# Nanobody design against a Spirochaetota cyclic nucleotide-binding domain-containing protein

Target sequence: MEKTLEYLKKIPLFSNFSEKELKSIASLVKEREYKKGDIIVKQGDEGVGLFIIKKGKVKVSKTIASGKILDIAVHSDGEYFGELSMLDNKPRTATVTALEDTTTLIMTYWEFKALLESKPEIALYILPVLVERFRETNEQLLELKNS

Starting nanobody, numbered sequentially: QVQLVESGGGLVQAGGSLRLSCAASGNVSSIYNMGWYRQTPGSQRELVATIYGSSWSPAGNTNYVDSVKGRFTISGDNAKNTVYLQMSSLKPEDTAVYYCNLLQHLPFSDSSKQYWGQGTQVTVSS

Predicted starting complex, target first:
Amino acid sequence: MEKTLEYLKKIPLFSNFSEKELKSIASLVKEREYKKGDIIVKQGDEGVGLFIIKKGKVKVSKTIASGKILDIAVHSDGEYFGELSMLDNKPRTATVTALEDTTTLIMTYWEFKALLESKPEIALYILPVLVERFRETNEQLLELKNS
Amino acid sequence: QVQLVESGGGLVQAGGSLRLSCAASGNVSSIYNMGWYRQTPGSQRELVATIYGSSWSPAGNTNYVDSVKGRFTISGDNAKNTVYLQMSSLKPEDTAVYYCNLLQHLPFSDSSKQYWGQGTQVTVSS
């Protein structure tokens, strides 16, 4: 629990959470282990939720329309993926594969949804973060369009 | 890419003070977590303190490991993407390499990326 709290305290989506709220999230998080080569989440599958890499290394890849596989990113200890999946449970847009033995912490969509239903004020802490990210992405898109 | 440039390490007597700085440059997100970690030989890197950089939350939420509470203060200048660690009442046990860290969201992969500085040595003599 205390080590889990340290990982949660780094996540920018939770930047406005109090320690009490972070502890509530920590009590719902599950730990899971994967061996090198394991597929953690697969493109097109249900989203599952937020994954935080406690130890290990993963590769994010995407199969595009031509059938070609693109390597998008590599993540390691302390990094996370699947924030949007935790919020909306939409299908994964990419596959995540363990590059070595990997331990993750998982906060599922269903557990997070239940938390929001019991403590809806948490949405007030998340909404400003999402709005700021949206505005930043919009500015970046504008720059690309006008370059 | 984000680059982290650390400064302010050095040798100091027990009971003394040091101020570490870490400036982030490059494609830094509007919301990120920055902080300080430390490591002694033969040990794993240990969290010291973190702060969120955000234009929405100008005071920023801070977190500290218990062993530094009341002695260390993390602060930030969001306009410069810079964080500071004010260390006071330093003890020989605080001797370590101090690493700056930044963690931010990557929208394309619905994931994150963290960045590390090269580290700055802090040595506290008794």

All structures and mutation effects here come from computational prediction, not measurement.

## CDR3 and its neighbouring loops

Problem: What happens when CDR3 receives Q to W at position 104?

Solution: The design ranks worse, so the parent sequence stays. Q104 only grazes target Y80, and W104 finds no lasting partner. So small a contact change leaves the decline unexplained.

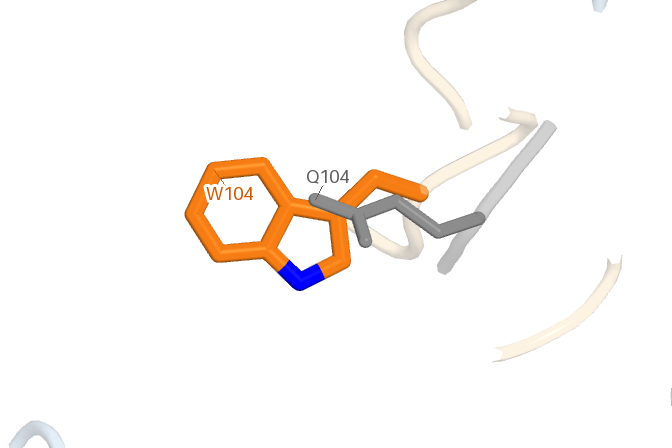
Q to W at position 104, with no target residue near enough to draw; close-ups show old side chains in gray, new ones in orange and target residues in blue. Only one of the repeated predictions is pictured each time, with dashes for its possible hydrogen bonds; the text goes by what most predictions agree on, which may be fewer bonds.

Problem: How do I to Q at position 31, S to T at 54, L to V at 106 and S to T at 112 fare together?

Solution: They are expected to hurt and are dropped. In CDR1, I31 rests against target V129 and E132, whereas Q31 hydrogen-bonds to R133 and the V129 backbone. T54 and T112 behave like the serines they replace, and V106 loses a faint touch on target H75. No single mutation can be blamed.

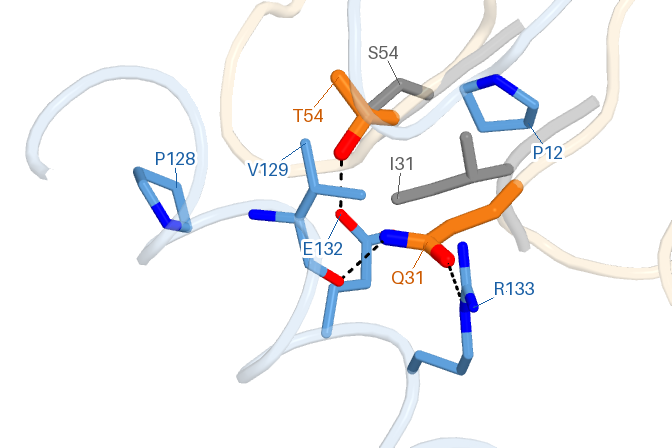
I to Q at position 31 and S to T at 54, near target V129, E132 and R133.

Problem: What does D to G at position 110 in CDR3 do?

Solution: The modelled interface deteriorates sharply, and D110 stays. Although close to the like-charged target E83, the aspartate nestles against G82, E83 and L84 and hydrogen-bonds to the backbone of the latter two. Glycine keeps only backbone-to-backbone bonds, and binder S111 loses target H75. A carboxylate suits backbone NH groups, which probably outweighs the repulsion.

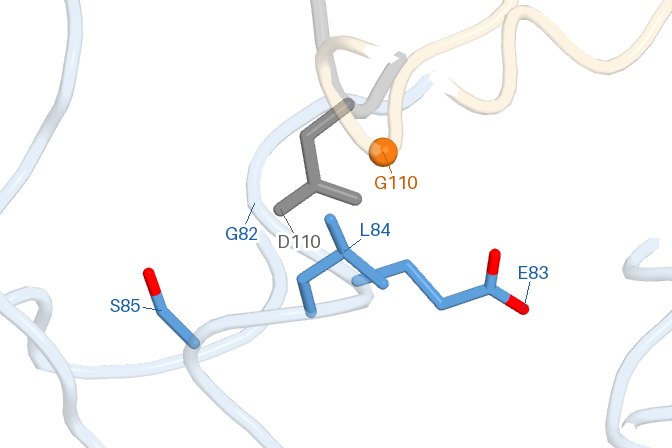
D to G at position 110, beside target G82, E83 and L84.

Problem: What about S to I at position 30, N to A at 33, Y to K at 52 and D to S at 110?

Solution: This design ranks far worse and is discarded. It has no reliable placement, so only the old contacts are known: S30 bonds to target E132 and E136, N33 meets K10, Y52 lies across K10 to P12 and S15, and D110 holds the G82 to L84 stretch. Several supports probably go at once.

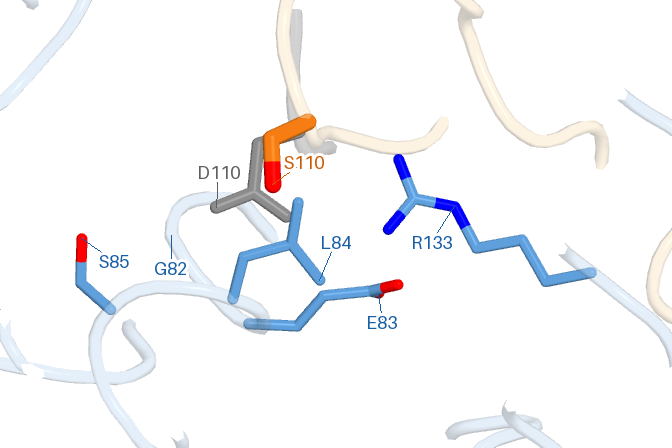
D to S at position 110, with target G82, E83, L84 and R133.

## CDR2 and position 103

Problem: How does the interface respond to S to K at position 55 in CDR2?

Solution: The mutation is predicted to strengthen binding and enters the parent sequence. S55 hydrogen-bonds to target E132, while the longer lysine forms a salt bridge with E139. Positive charge plausibly suits this glutamate-rich helix, even though binder Y37 and N101 lose some contact with target K10.

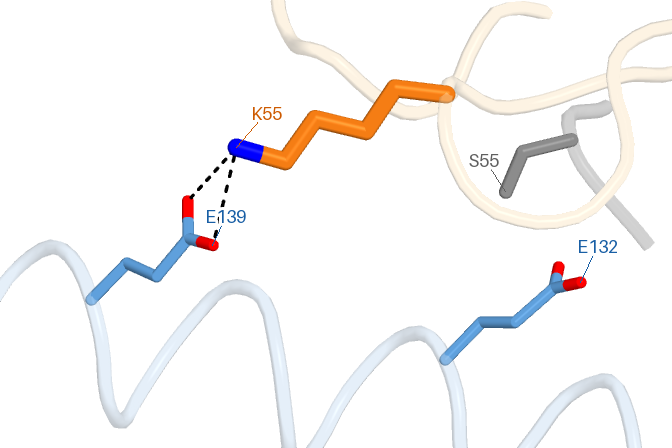
S to K at position 55, with target E132 and E139.

Problem: What follows from S to N at position 30, S to G at 54 and L to R at 103?

Solution: They are predicted to diminish binding, so none is kept. The nanobody shifts, position 30 trades its hydrogen bond with target E136 for one with Q140, and G54 loses serine's bond to E132. L103 lies against target K10 and Y80; arginine bonds to the G78 backbone but brings positive charge beside K10. That repulsion may contribute, though it is not tested alone.

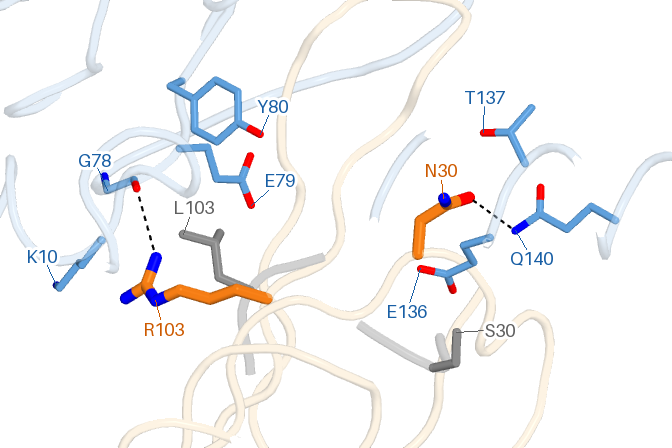
L to R at position 103 and S to N at 30, with target K10, G78, Y80, E136 and Q140.

Problem: And V to I at position 28, W to Y at 56, L to F at 103 and K to R at 113?

Solution: The modelled interface improves, and all four join the parent sequence. F103 keeps leucine's contacts with target K10 and Y80 and adds P12, G78 and E79, suggesting that a flat ring fills this site better. Y56 covers less of the target helix than tryptophan but hydrogen-bonds to E139. I28 and R113 only brush the target. The credit belongs to the group.

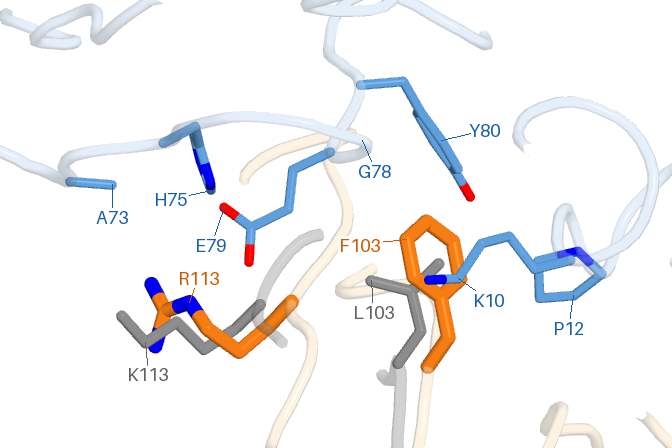
L to F at position 103 and K to R at 113, with target K10, P12, H75, E79 and Y80.

## Positions 53 and 111 and their surroundings

Problem: What is the effect of I to S at position 31, G to I at 53, S to G at 111 and R to K at 113?

Solution: The design ranks about level, and the parent sequence stands. S31 gives up packing against target P12, V129 and E132, and G111 loses serine's hydrogen bond to H75. Positions 53 and 113 contribute little direct contact either way. The lost contacts may be dispensable, or offset by new ones such as binder Y52 bonding to target E132.

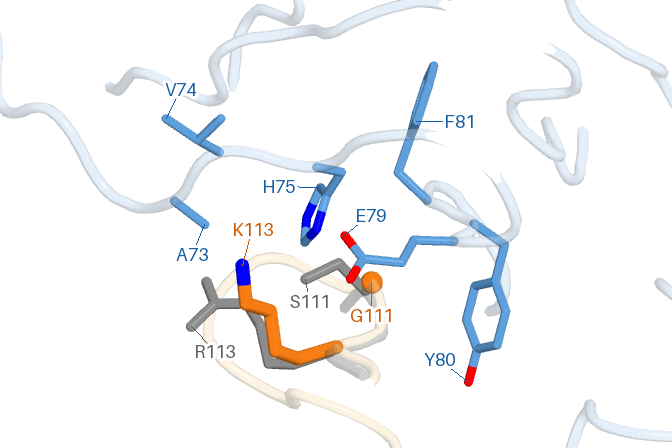
S to G at position 111 and R to K at 113, near target V74, H75, E79 and F81.

Problem: Where do I to M at position 28, Q to F at 104, D to G at 110 and S to R at 111 lead?

Solution: They are predicted to weaken binding greatly and are set aside. No dependable arrangement of the complex emerges. I28 and Q104 are peripheral in the parent sequence, while S111 sits against target H75 and F81. Removing D110, already costly alone, could be explanation enough.

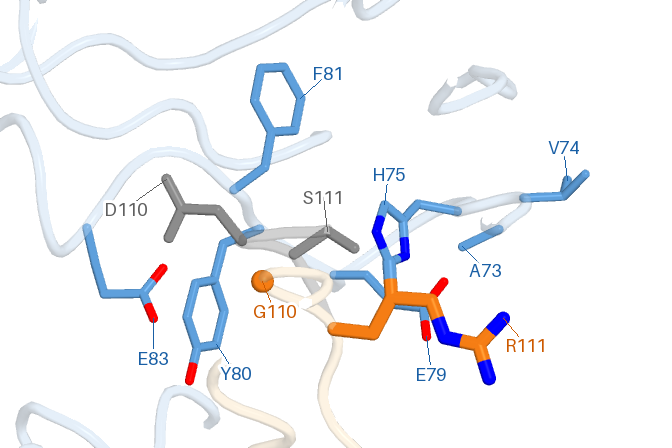
D to G at position 110 and S to R at 111, with target H75, Y80, F81 and E83.

Problem: What comes of G to L at position 53, S to H at 54 and F to L at 108?

Solution: This design ranks better and becomes the parent sequence. Positions 53 and 108 have no persistent target contact before or after, and H54 gives up serine's hydrogen bond to target E132. Elsewhere, binder N63 gains a bond to target K9, and R113 to the V74 backbone. The mutated residues' own contacts do not explain the gain, which may reflect loop shape.

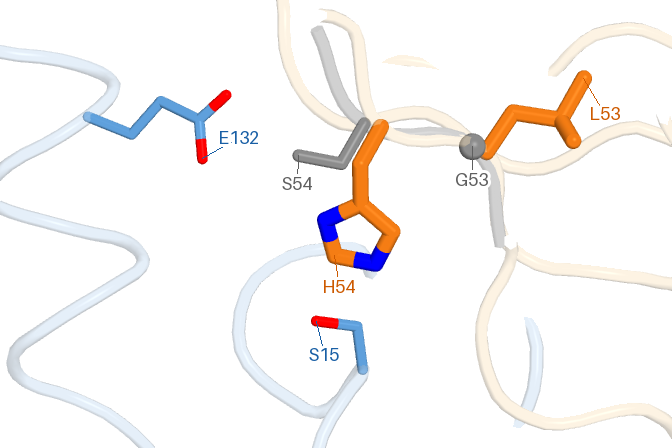
S to H at position 54 and G to L at 53, near target S15 and E132.

Problem: What does S to H at position 111 do on its own?

Solution: It is expected to hurt, so serine remains. Histidine preserves the contacts with target H75 and F81 and also reaches V60, but binder R113 loses its bond to the V74 backbone. The larger ring may nudge CDR3 out of place.

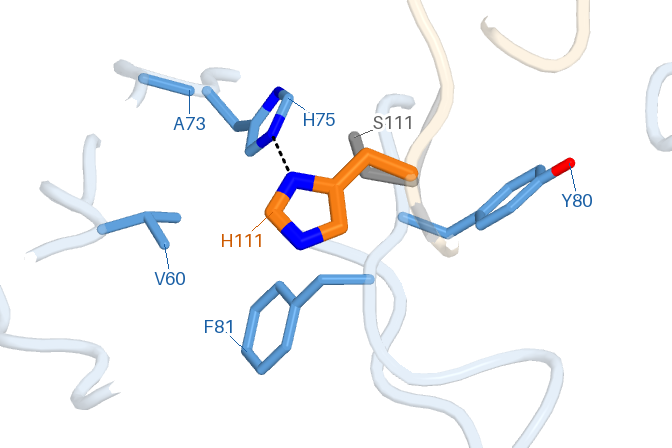
S to H at position 111, among target V60, H75 and F81.

## CDR1 and the flanks of CDR3

Problem: How do S to G at position 29, Y to L at 56, F to L at 103 and R to I at 113 perform?

Solution: The modelled interface deteriorates greatly, and the parent sequence is retained. L103 falls back to target K10 and Y80, L56 loses tyrosine's bond to E139, and I113 loses arginine's bond to V74. G29 gives up only a glancing contact with target E136. These losses cannot be separated, but they fit the earlier gain with F103, Y56 and R113.

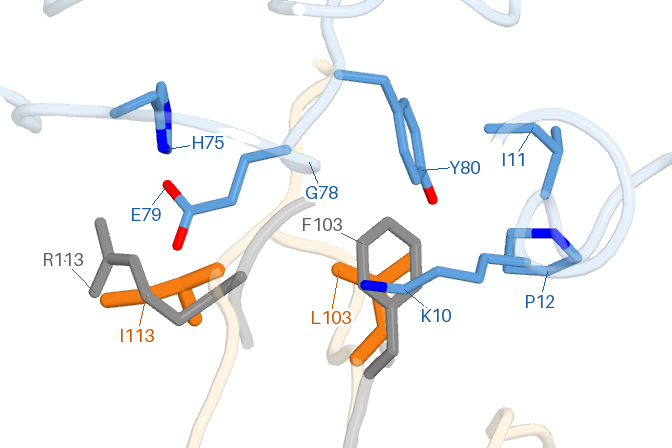
F to L at position 103 and R to I at 113, with target K10, P12, H75, E79 and Y80.

Problem: What about S to K at position 29, S to Y at 30, D to W at 110 and S to N at 112?

Solution: The design ranks far worse and is not kept. Its position on the target is uncertain, so new contacts cannot be read. In the parent sequence, S30 bonds to target E132 and E136, and S112 to the Y80 backbone. Larger residues may not fit there, and D110 is again missing.

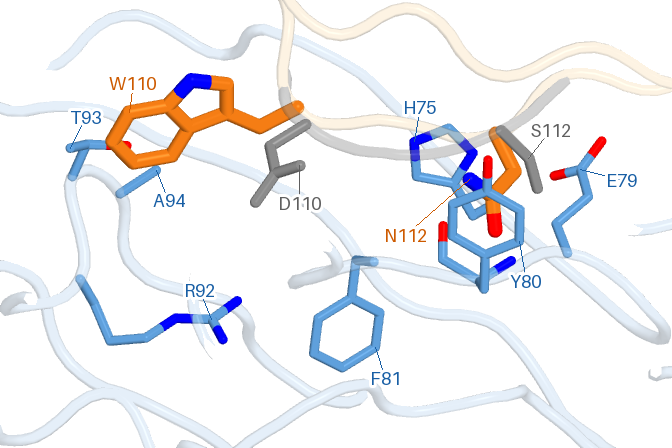
D to W at position 110 and S to N at 112, laid onto the parent sequence's pose near target H75, Y80, F81 and R92.

Problem: What does F to W at position 103 bring?

Solution: It is predicted to diminish binding sharply, so F103 stays. Tryptophan still meets target K10, P12 and Y80, adds I11 and bonds to the G78 backbone. However, it loses E79, and binder N101 and Q114 both lose their hydrogen bonds to target K10. The bigger ring probably disturbs that network.

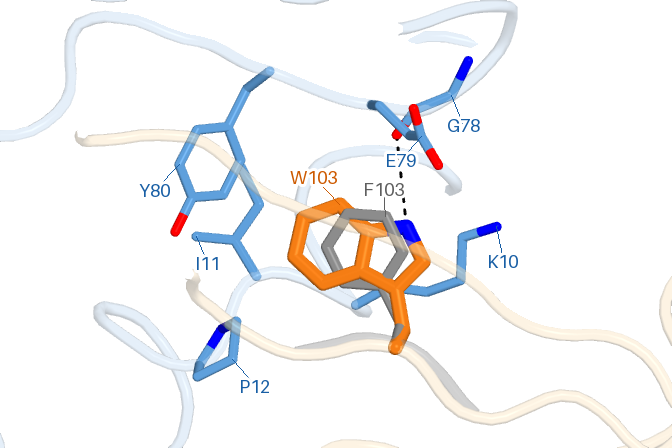
F to W at position 103, with target K10, I11, P12, G78 and Y80.

Problem: What happens with N to S at position 27 in CDR1?

Solution: The modelled interface is essentially unchanged, and N27 stays. Neither residue engages the target consistently, which probably explains the indifference.

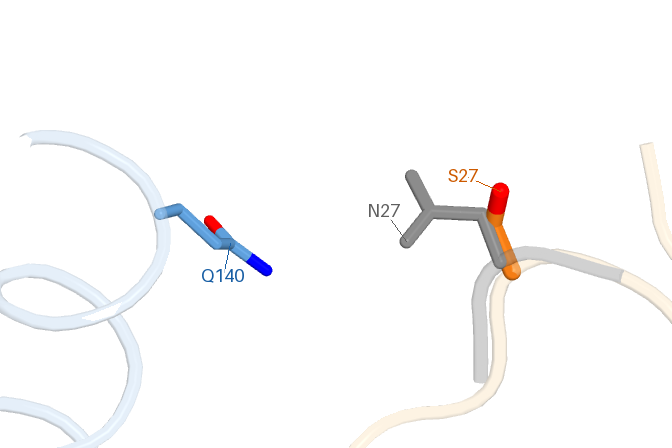
N to S at position 27, near target Q140.

## The whole interface

The best design ranks far better than the start and has a confidently predicted interface. It carries I28, L53, H54, K55, Y56, F103, L108 and R113.

Its sequence: QVQLVESGGGLVQAGGSLRLSCAASGNISSIYNMGWYRQTPGSQRELVATIYLHKYSPAGNTNYVDSVKGRFTISGDNAKNTVYLQMSSLKPEDTAVYYCNLFQHLPLSDSSRQYWGQGTQVTVSS

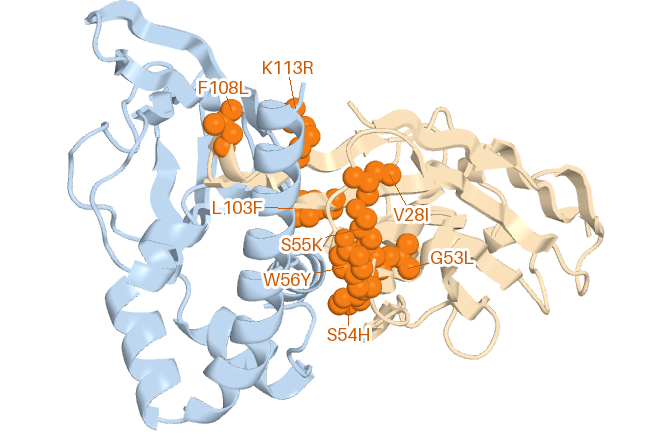
The final complex, with the target pale blue, the nanobody pale orange and side chains that differ from the start as orange spheres.

The predictions favor a CDR3 anchored along the target's H75 to L84 segment. Keep aspartate at binder position 110 for the backbone of target E83 and L84, since every design replacing it ranks far worse. Small residues appear to suit 111 and 112. At 103, phenylalanine seems the best fit among target K10, P12 and Y80, with binder Y37, N101 and Q114 hydrogen-bonding to K10 and Y52 lying alongside.

Facing the target's acidic E132 to E139 helix, the predictions favor hydrogen-bond donors and positive charge: S30, Y56 and K55. Lysine at 55 is expected to help on its own, although its salt bridge is not evident in the final model.

Avoid tryptophan at 103 or 104, histidine at 111 and, more tentatively, positive charge beside target K10. Added contact seems of little use when it costs neighbouring residues their hydrogen bonds.